Fitting a nanobody to a helix and strand surface on an Aeropyrum ABM domain

The chemical problem at this site is that oily and charged groups sit close together. The target, an ABM domain-containing protein from Aeropyrum, presents helices and strands that mix hydrophobic side chains with glutamates, arginines and backbone hydrogen-bonding groups. A binder has to cover the first kind without burying the others unpartnered.

Target sequence: MAFAIANYIRAETPEAFDKVIEAFTGRAGLVERMEGFRSLQVLANRDRLEVVVITVWESREHFERWVESREFEEAHKRARRRRLEGTTSEGVEYEVLDFTCRG

Starting nanobody: QVQLQESGGGLVQAGGSLRLSCAASEHNDSIELVGWFRQAPGKEREFVAAIDLYSGRTYYADSVKGRFTISRDNAKRTQYLQMSSLKPEDTAVYYCAAAHVNYRERLESNFRYWGQGTQVTVSS

Predicted complex (target, then binder):
Amino acid sequence: MAFAIANYIRAETPEAFDKVIEAFTGRAGLVERMEGFRSLQVLANRDRLEVVVITVWESREHFERWVESREFEEAHKRARRRRLEGTTSEGVEYEVLDFTCRG
Amino acid sequence: QVQLQESGGGLVQAGGSLRLSCAASEHNDSIELVGWFRQAPGKEREFVAAIDLYSGRTYYADSVKGRFTISRDNAKRTQYLQMSSLKPEDTAVYYCAAAHVNYRERLESNFRYWGQGTQVTVSS
């Protein structure tokens, strides 16, 4: 069953929001190399000071291997070192529904 | 492999206080949320409290708000649950838990690492 997770990153100030955006432009692309990875979208809404990071996976187990991986730990450590002060994050899990457009 | 070890459980009179501790065996930068669940006899395990290790934000079940306080000592890799104004309904096995993501729902299935549990018994 395909699995998605959305990480909602909220910033307290426009300055913190800009730092979150900057952090994503410099990323190494480690998640894209993981087995079962399907897609990554990073969405930004400046009026809400919110960034949403959505990853889609072949299964929940594939996502779990990612968060337990050395690659994930290294990426998370780098974000912590950059001190994304004034931000919070919250993850929400989704089942990916198989929809077809009317045609 | 992160291992969690609870301590501090015991028998206490209603209205009393108790502090639970949970220590992690090693540092792991990929763990973001740590917290506590509890399970009373014949009931499902339920969320009690959690703290986000990076933002410091805390979360509580409605049944314990104002009576329980979660805190964290990062240097010791230890979280604490200060329980006050204890009621017989708080009697349960309390489990320490940790997750890689700060999940909104705080479901049991969202937590990857678990301690063995410590018994808290509140007498009338």
């Amino acid at each position: 069953m395909a699995f998605a997770i959305a990480n909602y990153i909220r910033a307290e100030t426009p300055e913190a929001f800009d730092k979150v955006i900057e952090a994503f432009t410099g990323r190494a692309g480690l998640v894209e190399r993981m087995e079962g990875f399907r897609s990554l979208q990073v969405l930004a809404n400046r009026d809400r000071l919110e960034v949403v990071v959505i990853t889609v996976w072949e299964s929940r187990e594939h996502f779990e291997r990612w968060v337990e991986s050395r690659e994930f730990e290294e990426a998370h450590k780098r974000a912590r070192r950059r001190r994304l002060e004034g931000t919070t994050s919250e993850g929400v899990e989704y089942e990916v529904l198989d929809f077809t457009c009317r045609g | 492999q992160v291992q969690l070890q609870e301590s501090g459980g015991g028998l206490v009179q209603a209205g009393g206080s108790l502090r639970l501790s949970c220590a992690a065996s090693e540092h792991n930068d990929s763990i973001e949320l740590v917290g506590w669940f509890r399970q009373a006899p014949g009931k499902e395990r339920e969320f009690v409290a959690a703290i986000d290790l990076y933002s410091g934000r805390t979360y509580y079940a409605d049944s314990v708000k104002g009576r329980f306080t979660i805190s964290r000592d990062n240097a010791k890799r230890t979280q604490y649950l200060q329980m006050s104004s204890l009621k017989p309904e708080d009697t349960a096995v309390y489990y320490c838990a940790a997750a890689h993501v700060n999940y909104r729902e705080r479901l049991e299935s969202n937590f990857r690492y678990w301690g063995q549990g410590t018994q808290v018994t509140v007498s009338s």

Numbering runs sequentially along each chain, with no antibody scheme. Every structure and outcome here comes from computational prediction, and none from an assay. Each candidate is built on the best design so far, the incumbent, and compared with it. All substitutions are in the binder.

The first candidate carries H100I and Y103E in CDR3, and is predicted to fall far below the incumbent, with no reliable pose. H100 rests on target V67 and hydrogen-bonds to its backbone, which isoleucine's side chain cannot do. Y103 lies against target I5 and E93, so glutamate there would plausibly meet repulsion. Either change could be responsible.

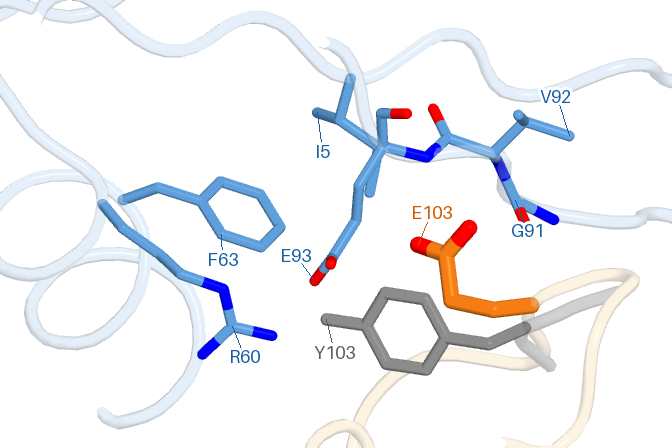
Y103E laid onto the earlier pose near target I5 and E93, with the old side chain gray, the new one orange and target residues blue. Here and below, any dashes link polar atoms that lie close in one sampled model; the text follows the consensus of the predictions, so the two can differ.

Next come S109M and R112Y in CDR3. Put simply, they make the modelled binder stick far less tightly, and no dependable complex emerges. S109 only grazes target R60, but R112 forms a salt bridge with target E68. Tyrosine gives up that charge pairing, a likely cost, though the bulkier methionine may also matter.

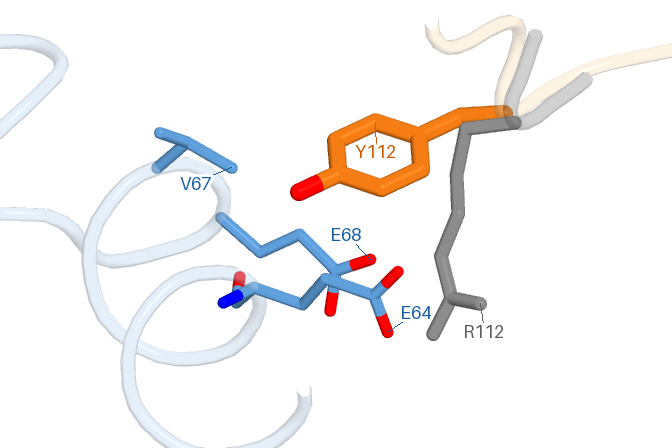
R112Y laid onto the earlier pose near target E64, V67 and E68.

For S109M with N110A, the predicted outcome is a large loss of engagement, leaving the pose uncertain. Both original CDR3 residues skim target R60, and N110 also brushes target E93. Such light contacts do not explain the result. S109M is shared with the previous candidate, which makes it suspect without isolating it.

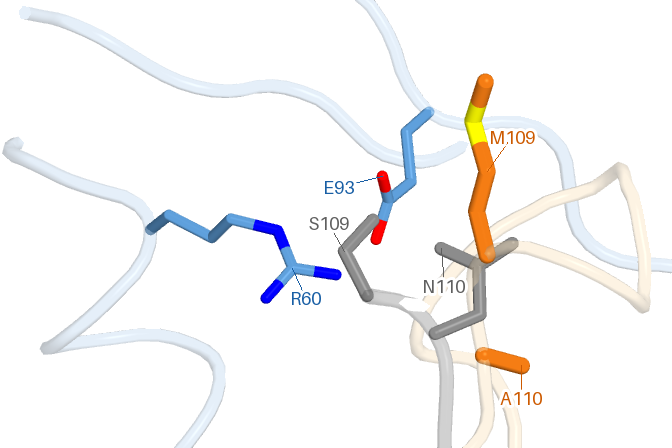
N110A and S109M laid onto the earlier pose beside target R60 and E93.

V101Y with R104L, both in CDR3, is computed to underperform the incumbent badly, and the binder cannot be placed with confidence. V101 sits against target I5, where tyrosine may be too large. R104 lies along target E90 and V92, forms a salt bridge with E90 and pairs its backbone with target G91. Leucine would escape the nearby positive charge of target R10 but forfeit the salt bridge.

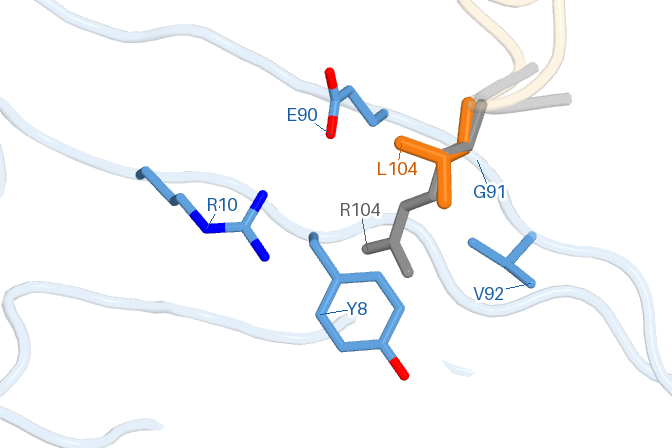
R104L near target R10, E90, G91 and V92.

E32Y in CDR1 and S55D in CDR2 make the predicted grip much weaker, with no trustworthy pose. E32 hydrogen-bonds to target S89, and a rigid ring may not reproduce that geometry. S55 just reaches target T87 and T88, neither of which offers aspartate a countercharge.

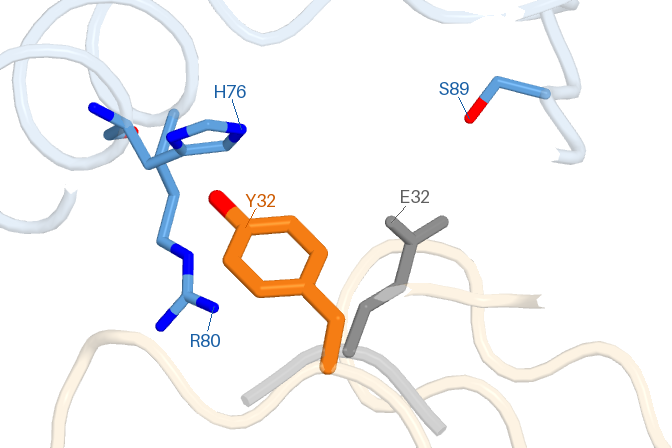
E32Y near target H76, R80 and S89.

The modelled result of N28Y in CDR1 with H100L in CDR3 is a large loss, and the docking is unresolved. N28 has only a glancing contact with target E73. Leucine, like isoleucine earlier, removes the histidine's hydrogen bond to the backbone of target V67. That suggests position 100 needs more than hydrophobic bulk, although neither replacement comes alone.

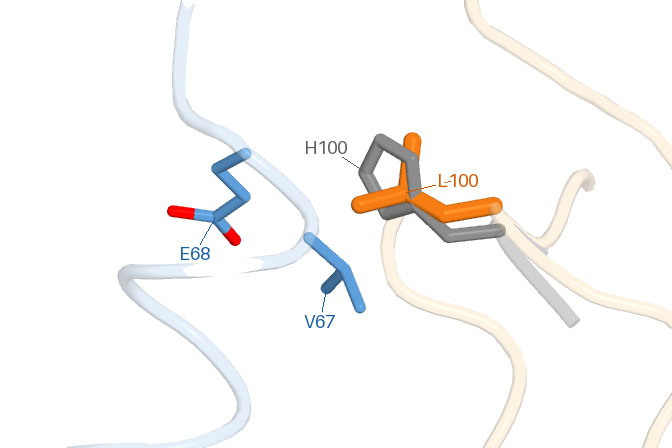
H100L laid onto the earlier pose beside target V67 and E68.

E32Q in CDR1 with Y54D in CDR2 is predicted to outperform the incumbent. Q32 keeps the hydrogen bond to target S89 while shedding a charge. Y54 lay against target H76 and R80 and hydrogen-bonded to H76, whereas D54 forms salt bridges with target R80 and R83. Matching a carboxylate to these arginines is an appealing explanation, but the glutamine may contribute too. Both substitutions carry forward.

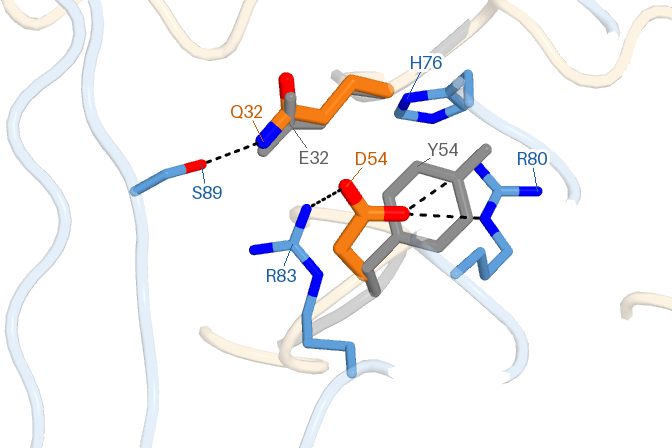
Y54D and E32Q with target H76, R80, R83 and S89.

L53R and S55I in CDR2 make the binder stick less tightly in the model. L53 has no consistent target contact, while R53 brings a positive charge close to target R80. I55 rests on target T88 as serine did, and binder D54 picks up packing against R80. Repulsion between the arginines is the likeliest reading, and the incumbent stays.

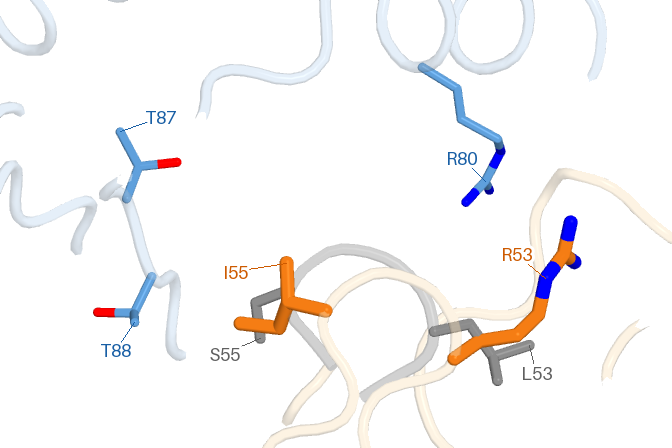
S55I and L53R near target R80, T87 and T88.

For R57L in CDR2 with L107R in CDR3, the computed outcome is improved engagement. Leucine keeps the arginine's contact with target T88, and may suit the threonine's methyl group without bringing an unpaired charge. Position 107 makes no lasting target contact either way, but binder N110 gains a hydrogen bond to target E93, perhaps through a loop adjustment. The pair joins the incumbent, with the credit undivided.

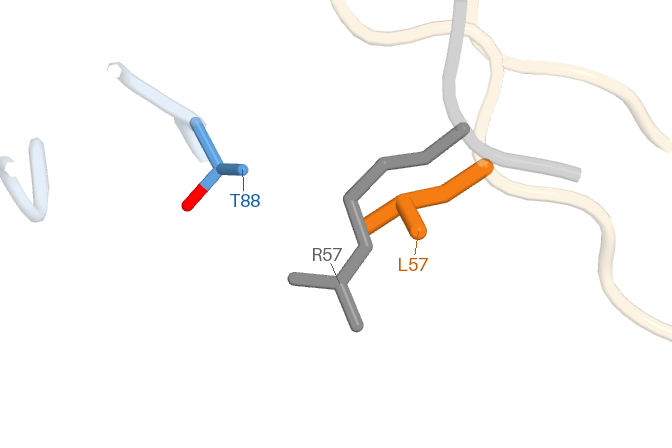
R57L beside target T88.

D54F in CDR2 with V101I in CDR3 roughly matches the incumbent in the prediction. In the incumbent, D54 pairs with target R80 and touches target L84. Phenylalanine trades this for packing on target H76 and R80, much like the original tyrosine. I101 contacts target I5, where valine reached both I5 and F63. The changes may each be neutral or may cancel, and neither is adopted here.

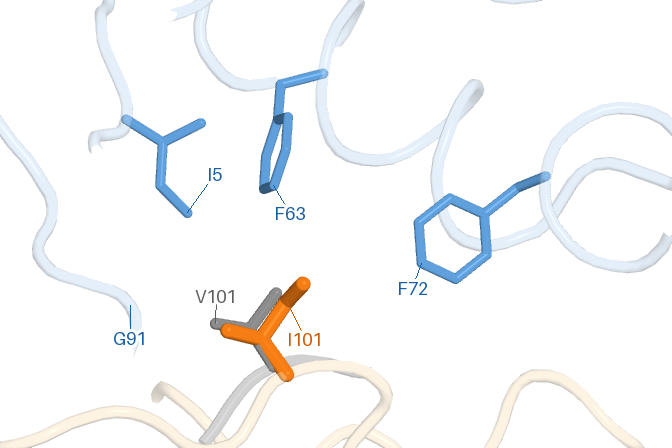
V101I among target I5, F63, F72 and G91.

Put simply, S30Y in CDR1 and V101A in CDR3 are expected to loosen binding greatly, and no convincing pose remains. S30 sits against target F72 and E73, where a ring may not fit. Alanine would give up much of valine's reach toward target I5 and F63. Crowding and a cavity are both plausible.

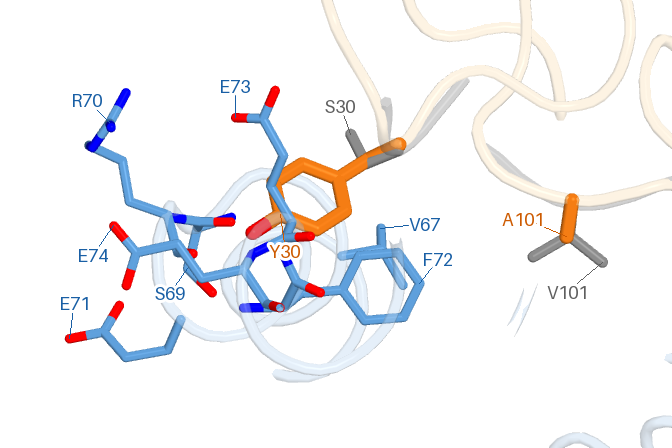
S30Y and V101A laid onto the earlier pose near target V67, F72 and E73.

The predicted effect of S30G in CDR1 with N102V in CDR3 is essentially no change. G30 only brushes target F72, E73 and H76, and binder H100 now reaches F72. V102 retains the backbone pairing with target G91 but lacks asparagine's hydrogen bond to the backbone of target S89. Salt bridges from binder D29 to target K77 and binder R106 to target E90 also disappear. Gains and losses may balance, and the incumbent stays.

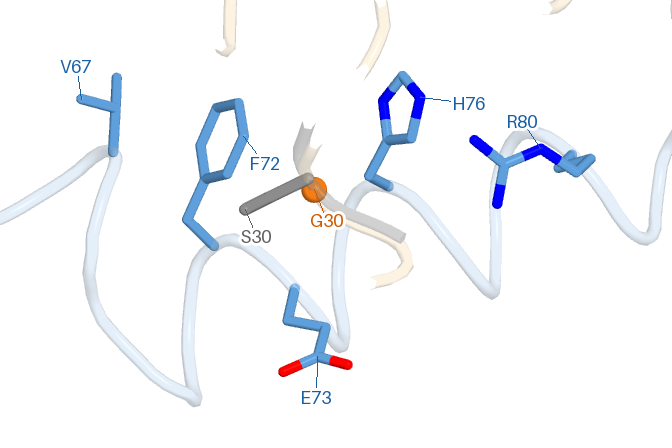
S30G near target F72, E73 and H76.

S30M in CDR1 with N102D in CDR3 ranks far below the incumbent in the prediction, without a credible pose. Methionine asks for more room against target F72 and E73. Aspartate cannot donate a side-chain hydrogen bond to the backbone of target S89. Since valine also lacks that ability and appears in a neutral candidate, the new charge or crowding at position 30 seems a better explanation.

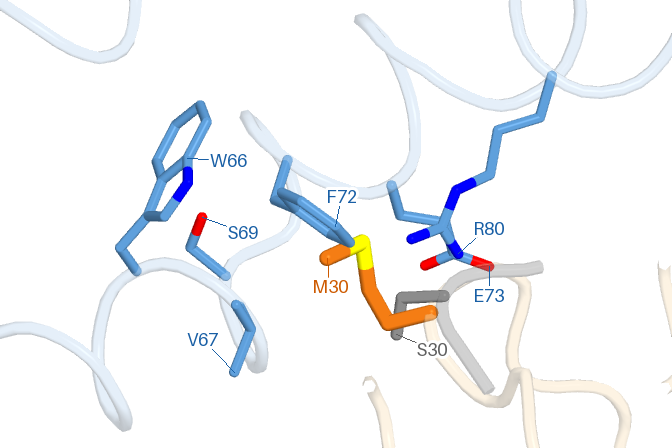
S30M laid onto the earlier pose near target F72 and E73.

S30K in CDR1 and N110G in CDR3 make the modelled binder hold far less tightly, and its placement becomes unreliable. Lysine might look like a partner for target E73, but it is another large residue where serine already meets the helix. Glycine removes N110's hydrogen bond to target E93 and may make the loop floppier.

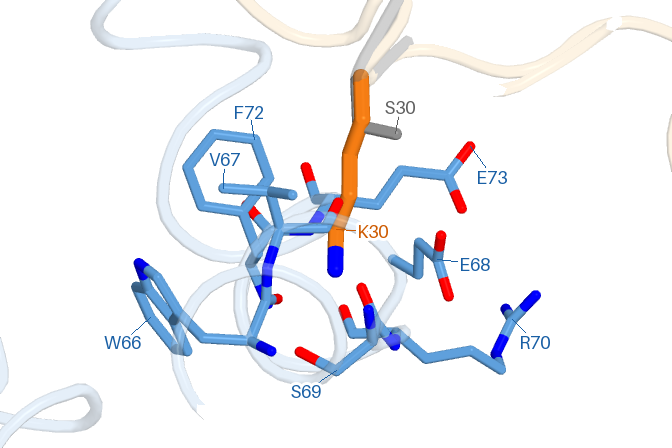
S30K laid onto the earlier pose near target E68, F72 and E73.

For H27I in CDR1 with V101K in CDR3, the computed outcome is a large loss. Position 27 gives up only a faint contact with target E73. K101 still lies against target I5 and F63, but brings a charge into hydrophobic surroundings, which is probably costly. Its neighbour, binder N102, also loses the hydrogen bond to the backbone of target S89.

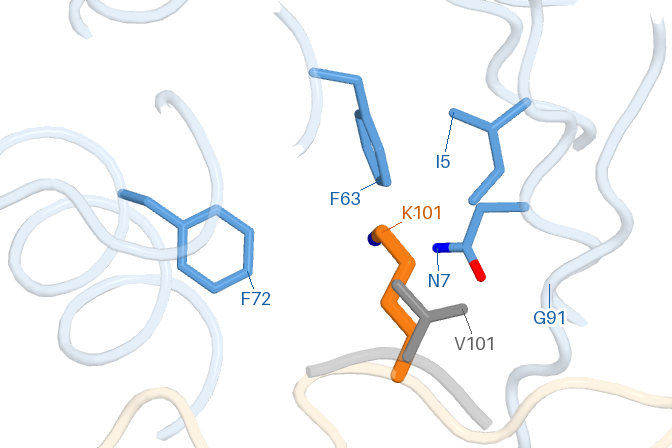
V101K among target I5, N7, F63 and F72.

S30G in CDR1 with V101I in CDR3 is predicted to beat the incumbent. Glycine eases off target F72 and E73, and as before, binder H100 gains contact with F72 while binder D29 loses its salt bridge to target K77. I101 lies against target F63, V67 and F72, where valine touched I5 and F63. Each substitution appeared earlier in a neutral pair, so they may cooperate, with glycine letting CDR3 settle against the helix and isoleucine filling the space. Both are kept.

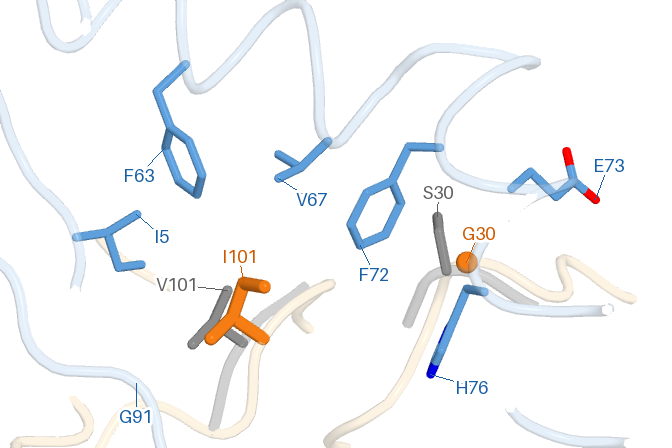
V101I and S30G with target I5, F63, V67, F72 and E73.

That candidate is the best overall. It carries S30G, E32Q, Y54D, R57L, V101I and L107R, has a confidently modelled interface, and is predicted to bind far better than the start.

Final sequence: QVQLQESGGGLVQAGGSLRLSCAASEHNDGIQLVGWFRQAPGKEREFVAAIDLDSGLTYYADSVKGRFTISRDNAKRTQYLQMSSLKPEDTAVYYCAAAHINYRERRESNFRYWGQGTQVTVSS

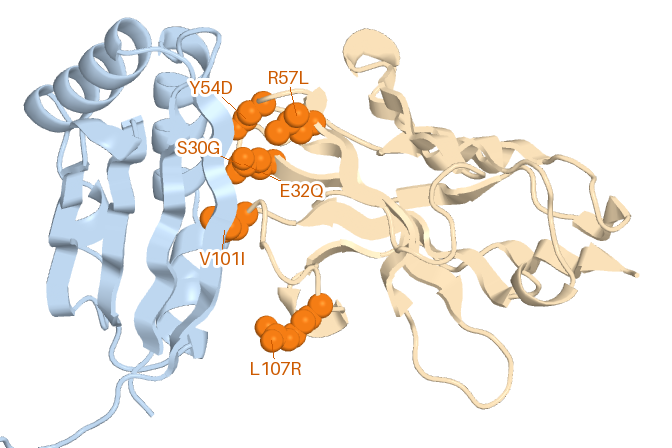
The final complex, with the target pale blue, the binder pale orange and side chains that differ from the start as orange spheres.

For this target, the predictions favor a hydrophobic CDR3 centre with polar contacts around it. Binder position 101 suits a medium, branched aliphatic residue against target F63, V67 and F72, especially isoleucine alongside glycine at 30. Histidine at 100 supplies both packing and a hydrogen bond to the backbone of target V67. Binder residues 102 and 104 pair their backbones with target G91, and Y103 covers target E93.

Around that centre, the favored design sets binder R104 and R106 against target E90, and binder R112 against target E68. Binder D29 and D54 meet target R80, with D54 also reaching R83, though an aromatic at 54 appears tolerable. Glutamine at 32 hydrogen-bonds to target S89, and leucine at 57 covers target T88.

The predictions disfavor bulk at binder position 30, aliphatic replacements at 100, a tiny, aromatic or charged residue at 101, new acids at 102 or 103, loss of the arginines at 104 or 112, and positive charge near target R80. Because every substitution comes with a partner, these preferences remain inferences.